The target is a phage integrase SAM-like domain-containing protein from Bacillales.

Target sequence: MELAKGEGKELAHRGTTFADFFEHWIYLVKVNDVKETTFQNYVRTLGIVRNLFQDIQLKDLNDIVVQKKIDEYAKTHSRKTTHEVLRKIKTSLRDAYARGYIANDFARLVKTRGENPPK

Starting nanobody, numbered sequentially along its chain: QVQLVESGGGSVQAGGSLRLSCAASGVTSSIFGMGWFRQAPGKQREFVAAIFLSSGGIYYADSVKGRFTITRDNAKNTMYLQMDSLKPEDTAVYYCNAMIQESPFDSSNYWGQGTQVTVSS

All structures and binding effects here are model predictions, and experiments might show something different.

## Step 1: S54D

Ser54, in the binder's CDR2, only grazes the target's Arg50. Swapping in S54D is predicted to leave the nanobody a stronger binder. Asp54 makes no steady contact with the target, so the contacts do not explain the gain, though a negative charge near an arginine could help from a distance. This design becomes the baseline.

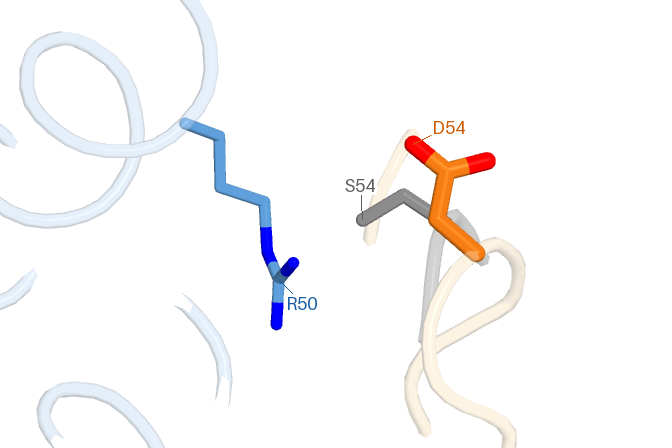
S54D beside Arg50, with the old side chain in gray, the new one in orange and target residues in blue. Here and below, any dashes link polar atoms that lie close in one sampled model; the text goes by what most predictions agree on, which may be fewer bonds.

## Step 2: A50F

A50F enlarges the binder's Ala50, a CDR2 residue resting against the target's Tyr27. Predicted binding drops sharply, and the variant has no reliable placement on the target. A phenyl ring may be hard to accommodate in this setting without other adjustments. The baseline keeps Ala50.

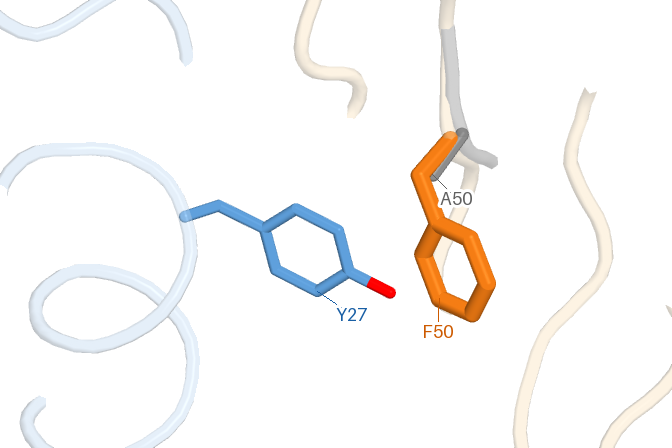
A50F near the target's Tyr27, with the variant laid onto the earlier design's pose.

## Step 3: G57P

The binder's Gly57, also in CDR2, brushes the target's Glu23. Computed for G57P: much weaker binding, with no dependable pose. Glycine permits backbone angles that proline's ring forbids, so the swap may distort the loop that presents Ser55 and Tyr59 to the target. Gly57 stays.

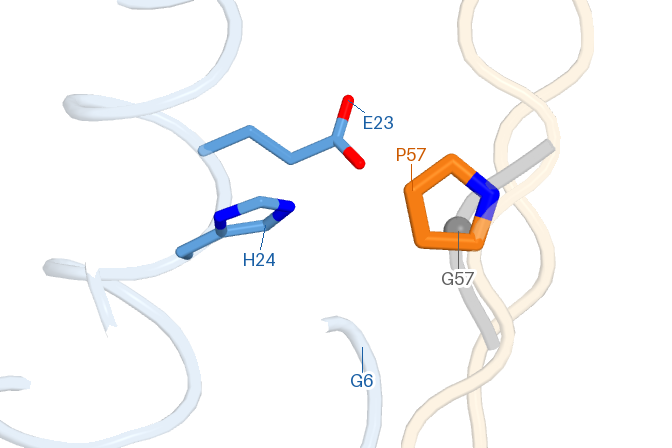
G57P overlaid on the earlier pose, near the target's Gly6, Glu23 and His24.

## Step 4: S55K and Y59F

In CDR2, Ser55 and Tyr59 both hydrogen-bond to the target's Glu23, and the tyrosine ring lies against the target's Glu23, His24 and Tyr27. Swapping in S55K and Y59F is expected to leave a far weaker binder, and no convincing complex emerges.

The pair removes both hydroxyls that meet the carboxylate. Lysine offers a complementary charge, but may be too long to use it here. The loss cannot be assigned to either swap alone, and neither is kept.

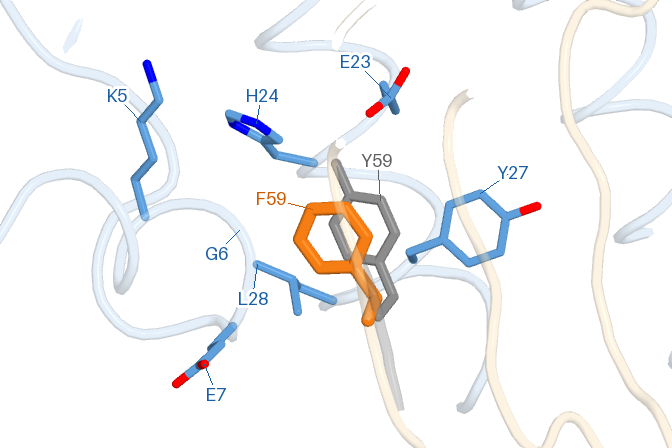
Y59F overlaid on the earlier pose, with target residues including Glu23, His24, Tyr27 and Leu28.

## Step 5: I58T

The binder's Ile58, in CDR2, has no lasting contact with the target. With I58T, modelled binding goes down. Thr58 makes no steady contact either, so any cause is probably indirect: the larger, nonpolar isoleucine may help support the loop. The baseline is unchanged.

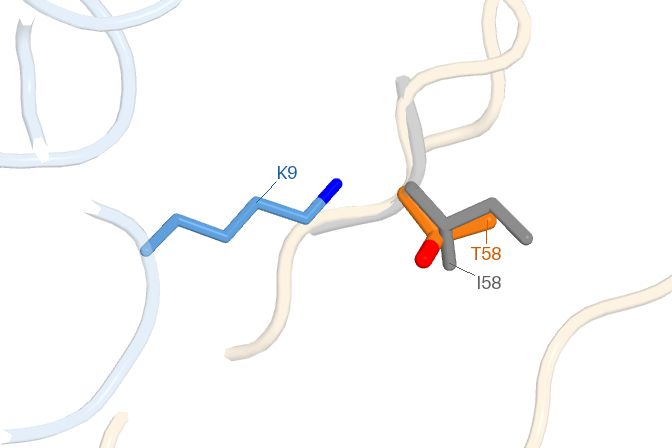
I58T, shown with the target's Lys9.

## Step 6: I58L and Y59W

These swaps alter the binder's Ile58, which stays clear of the target, and Tyr59, which meets the target's Glu23, His24 and Tyr27. Computed for I58L with Y59W: far weaker binding and no trustworthy pose. Tryptophan is aromatic, but it is bulkier than tyrosine and lacks the hydroxyl that reaches Glu23. Leucine may also support the loop differently, so the causes cannot be separated. Both swaps are dropped.

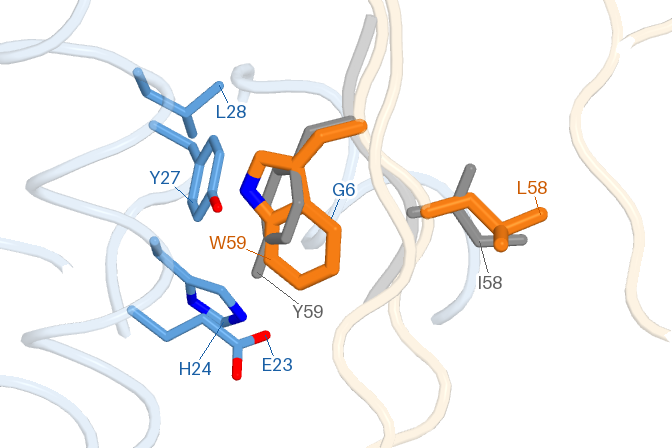
Y59W and I58L overlaid on the earlier pose, with target residues including Glu23, His24 and Tyr27.

## Step 7: Y59P

Y59P changes only the binder's Tyr59, with its hydrogen bond to the target's Glu23 and its ring against His24 and Tyr27. The swap is predicted to leave a much weaker binder, whose position on the target is unresolved. Proline removes both ring and hydroxyl and also constrains the backbone. Every replacement tried here gives up the hydroxyl, which suggests that it matters without isolating its effect. Tyr59 stays.

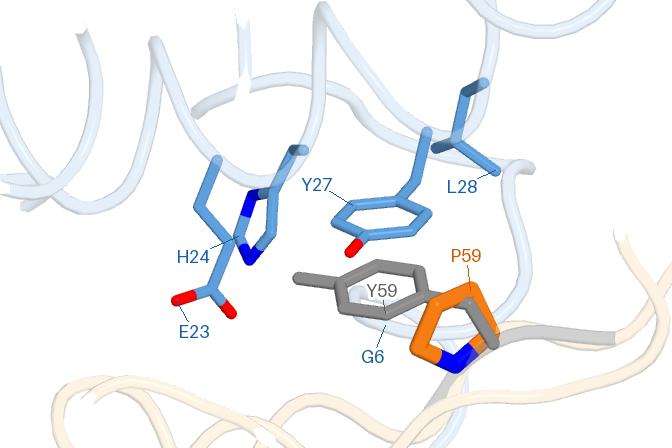
Y59P overlaid on the earlier pose, with target residues including Glu23, His24 and Tyr27.

## Step 8: S103V and S107F

In the binder's CDR3, Ser103 makes no steady contact, and Ser107 touches the target's Arg44 only lightly in this baseline. With S103V and S107F, predicted binding stays about where it is.

Val103 remains out of contact. Phe107 lies across the target's Arg44, Gly47 and Ile48, and forms a backbone hydrogen bond to Arg44. The binder's Phe32, Phe52 and Met99 also gain contacts, but its Pro104 loses a backbone hydrogen bond to the target's Asn51. Gains and losses may cancel, and neither swap is carried forward.

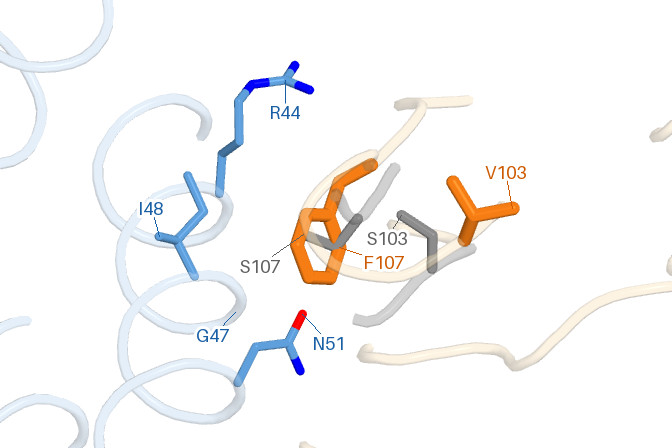
S107F and S103V, with the target's Arg44, Gly47, Ile48 and Asn51.

## Step 9: F52Y

The binder's Phe52, in CDR2, sits against the target's Glu23, Tyr27 and Leu46. Computed for F52Y: a large loss of binding, with no reliable docking. Tyrosine adds only a hydroxyl, but a snug, partly nonpolar site may offer that group neither room nor a suitable partner. Phe52 is retained.

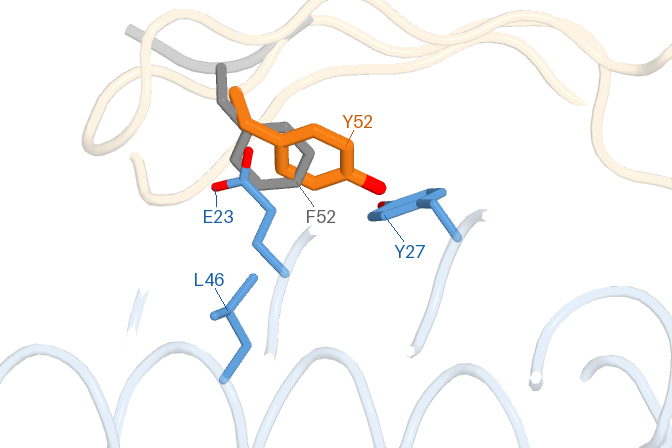
F52Y overlaid on the earlier pose, among the target's Glu23, Tyr27 and Leu46.

## Step 10: A50F and N109D

The binder's Ala50 rests on the target's Tyr27, while Asn109, in CDR3, hydrogen-bonds to the target's Gln40. Swapping in A50F and N109D together is predicted to leave a stronger binder.

Phe50 settles against the target's Phe39, and Asp109 lies against Gln40 without the former hydrogen bond. The binder's Phe52 shifts from the target's Tyr27 to Val43, and its Phe32 picks up the target's Val43 and Arg50.

A50F alone was strongly unfavorable on this same baseline, so its effect depends on context. Asp109 may favor a seating that lets the new ring fit, perhaps through attraction to the target's Arg44. N109D is not tested alone, so the gain belongs to the pair, and both enter the baseline.

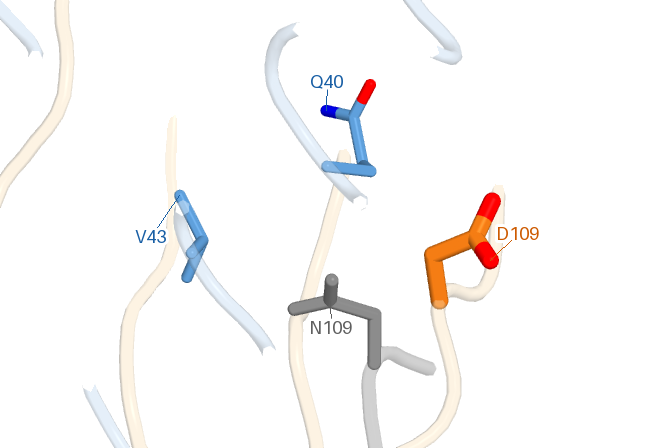
N109D beside the target's Gln40 and Val43.

## Step 11: S55A and F105W

The binder's Ser55 hydrogen-bonds to the target's Glu23. Its Phe105, in CDR3, nestles among the target's Ile48, Asn51, Leu52, Tyr73 and His77. With S55A and F105W, computed binding falls steeply.

Trp105 keeps the same neighbors, but Ala55 loses hold of Glu23, which bonds to the backbone of the binder's Gly57 instead. The binder's Phe50 and Phe52 move off the target's Phe39 and Val43 toward Tyr27, and its Tyr60 loses a backbone hydrogen bond to that tyrosine. The missing hydroxyl, the larger ring or both could drive this rearrangement. Neither swap is kept.

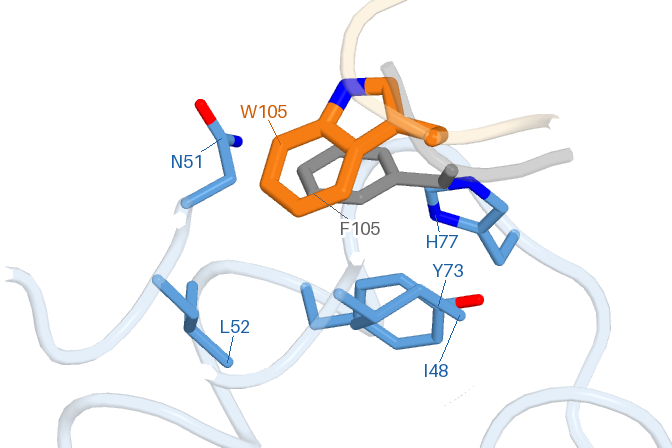
F105W among the target's Ile48, Asn51, Leu52, Tyr73 and His77.

## Step 12: F105H

Here the binder's Phe105 changes alone, in its pocket between the target's Ile48, Asn51, Leu52, Tyr73 and His77. Computed for F105H: much weaker binding. His105 no longer reaches Ile48, and the binder's Met99 and Asp109 lose touch with the target's Gln40. A smaller, more polar ring probably fills this largely nonpolar pocket less well. The baseline keeps Phe105.

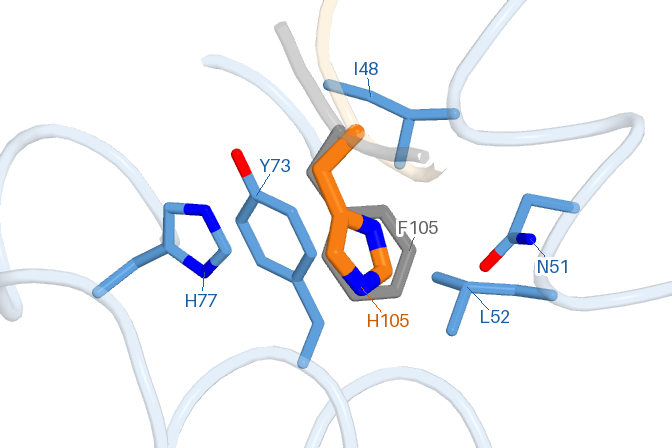
F105H with the target's Ile48, Asn51, Leu52, Tyr73 and His77.

## Step 13: S107G

The binder's Ser107 now forms a backbone hydrogen bond to the target's Arg44. Swapping in S107G is expected to leave an about equally good binder. Gly107 keeps that bond, which needs no side chain, so the serine hydroxyl appears to contribute little. The baseline does not change.

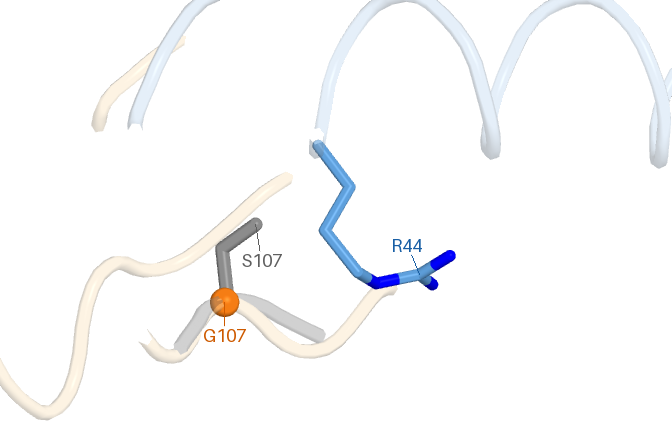
S107G next to the target's Arg44.

## Step 14: D109G

The binder's Asp109 lies against the target's Gln40. With D109G, predicted binding goes down sharply, and the complex has no well-defined pose. Glycine removes the contact and the charge, and may loosen CDR3. The result fits the idea that Phe50 needs support from Asp109, which stays.

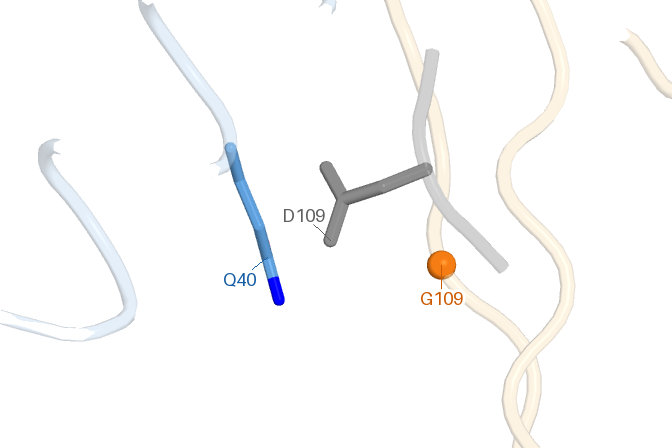
D109G beside the target's Gln40.

## Step 15: D54W

In this baseline, the binder's Asp54 makes only glancing contact with the target's Arg50. Computed for D54W: essentially unaltered binding. Trp54 hydrogen-bonds to the target's Glu23 and leans on Leu46 and Arg50. Meanwhile the binder's Phe32 loses Arg50, and its Ser107 loses the bond to the target's Arg44. These changes may offset one another, and a negative charge is apparently not essential here. Asp54 is retained.

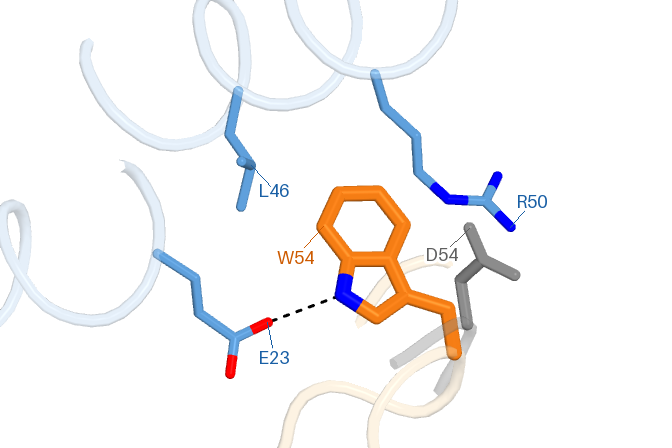
D54W with the target's Glu23, Leu46 and Arg50.

## Step 16: F32L

The binder's Phe32, in CDR1, covers the target's Val43, Leu46, Gly47 and Arg50. Swapping in F32L is predicted to leave a binder of much the same strength. Leu32 reaches only Val43 and Gly47, but the binder's Asp54 closes in on Arg50, and its Gln101 hydrogen-bonds to the backbone of Gly47. Neighbors seem able to compensate for a smaller nonpolar side chain. The baseline keeps Phe32.

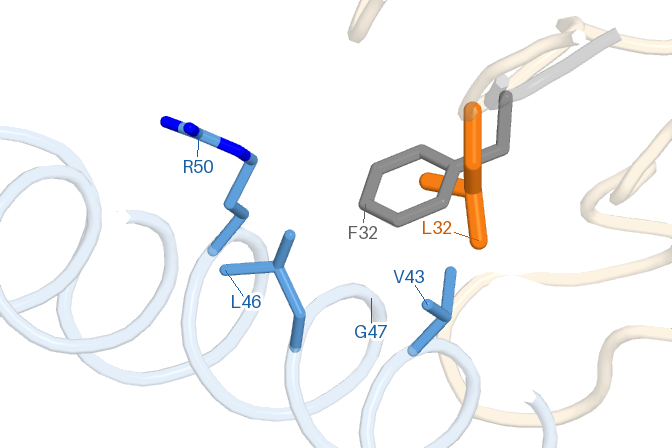
F32L facing the target's Val43, Leu46, Gly47 and Arg50.

## Step 17: S107T

The binder's Ser107 holds the target's Arg44 through a backbone hydrogen bond. With S107T, modelled binding goes up. Thr107 preserves the bond and adds close contact with Arg44, plausibly through its extra methyl group.

Phenylalanine also reached Arg44 in step 8, without net gain, but with a companion swap and a lost hydrogen bond elsewhere. Threonine may be compact enough to add contact without disturbing the loop. It joins the baseline.

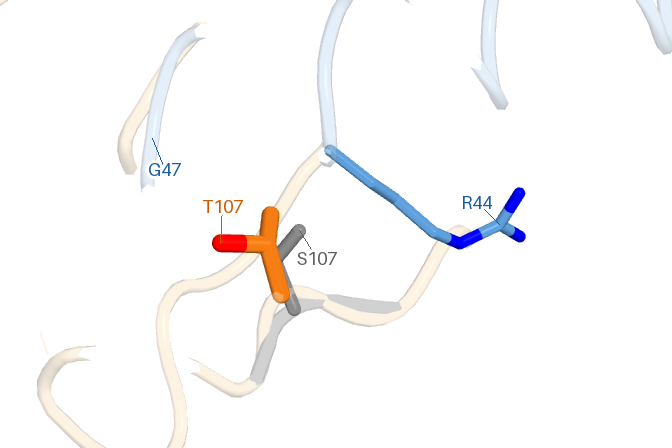
S107T beside the target's Arg44 and Gly47.

## Step 18: F105V

F105V shortens the binder's Phe105, which touches the target's Ile48, Asn51, Leu52, Tyr73 and His77. The computed result is far weaker binding. Val105 loses Ile48 and Leu52, the pocket's aliphatic residues. Elsewhere, the binder's Met99 gains contact with the target's Arg44, and its framework Arg45 loses a salt bridge to the target's Glu36. Nonpolar character alone seems insufficient without the reach to fill the pocket. Phe105 stays.

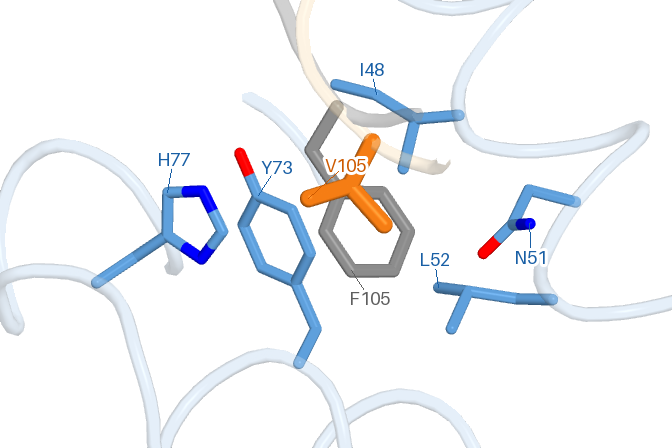
F105V among the target's Ile48, Asn51, Leu52, Tyr73 and His77.

## Step 19: F105Y

F105Y adds a hydroxyl to the binder's Phe105, in the same pocket running from the target's Ile48 to His77. The swap is predicted to leave an about equally good binder. Tyr105 keeps all the ring's contacts, including Ile48 and Leu52, suggesting that a six-membered aromatic ring suits this space. The salt bridge from the binder's Arg45 to the target's Glu36 disappears here too, so its loss is unlikely to explain the valine result. The baseline stands.

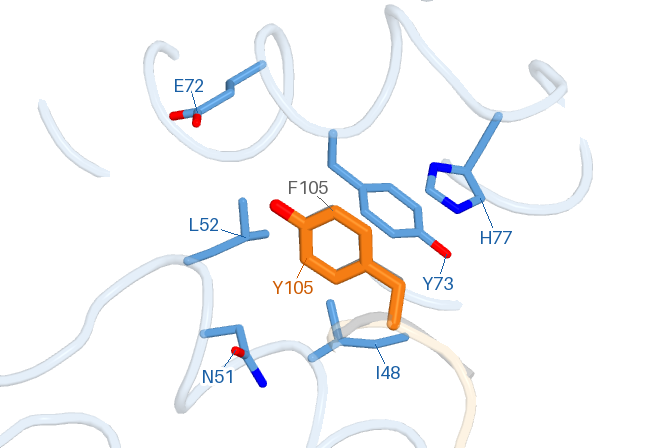
F105Y with the target's Ile48, Asn51, Leu52, Glu72, Tyr73 and His77.

## The resulting design

The best design is that of step 17, carrying A50F, S54D, S107T and N109D. It is predicted to bind far better than the starting nanobody, with a confidently modelled interface in which the binder's Asp109 forms a salt bridge with the target's Arg44.

Final sequence: QVQLVESGGGSVQAGGSLRLSCAASGVTSSIFGMGWFRQAPGKQREFVAFIFLDSGGIYYADSVKGRFTITRDNAKNTMYLQMDSLKPEDTAVYYCNAMIQESPFDTSDYWGQGTQVTVSS

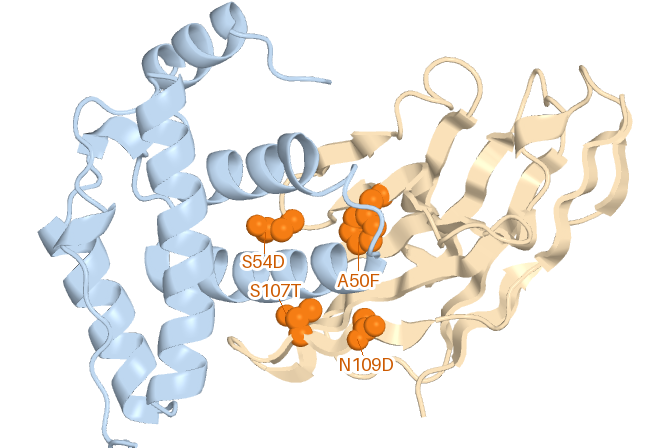
The final complex, with the target in pale blue, the binder in pale orange and side chains that differ from the start as orange spheres.

## What this target wants

At the target's Glu23, His24 and Tyr27, the predictions favor hydroxyl donors and an aromatic ring, supplied by the binder's Ser55 and Tyr59. They also favor keeping the binder's Gly57 and Ile58 alongside.

Across the target's Phe39, Val43 and Leu46, they favor nonpolar side chains: the binder's Phe50, provided Asp109 accompanies it, Phe52, and phenylalanine or leucine at 32. Framework residues Phe37, Phe47 and Trp111 extend the contact surface, though no swap tests them.

At the target's Gln40 and Arg44, they favor the binder's Asp109 and Thr107. The pocket around the target's Ile48, Leu52 and Tyr73 prefers phenylalanine or tyrosine at binder position 105, while binder position 54 accepts either aspartate or tryptophan.

In the binder, the predictions argue against proline at 57 or 59, tyrosine at 52, glycine at 109, histidine or valine at 105, and combinations that strip the hydroxyls facing the target's Glu23. Extra contacts alone do not reliably improve predicted binding, particularly when existing ones are lost in exchange.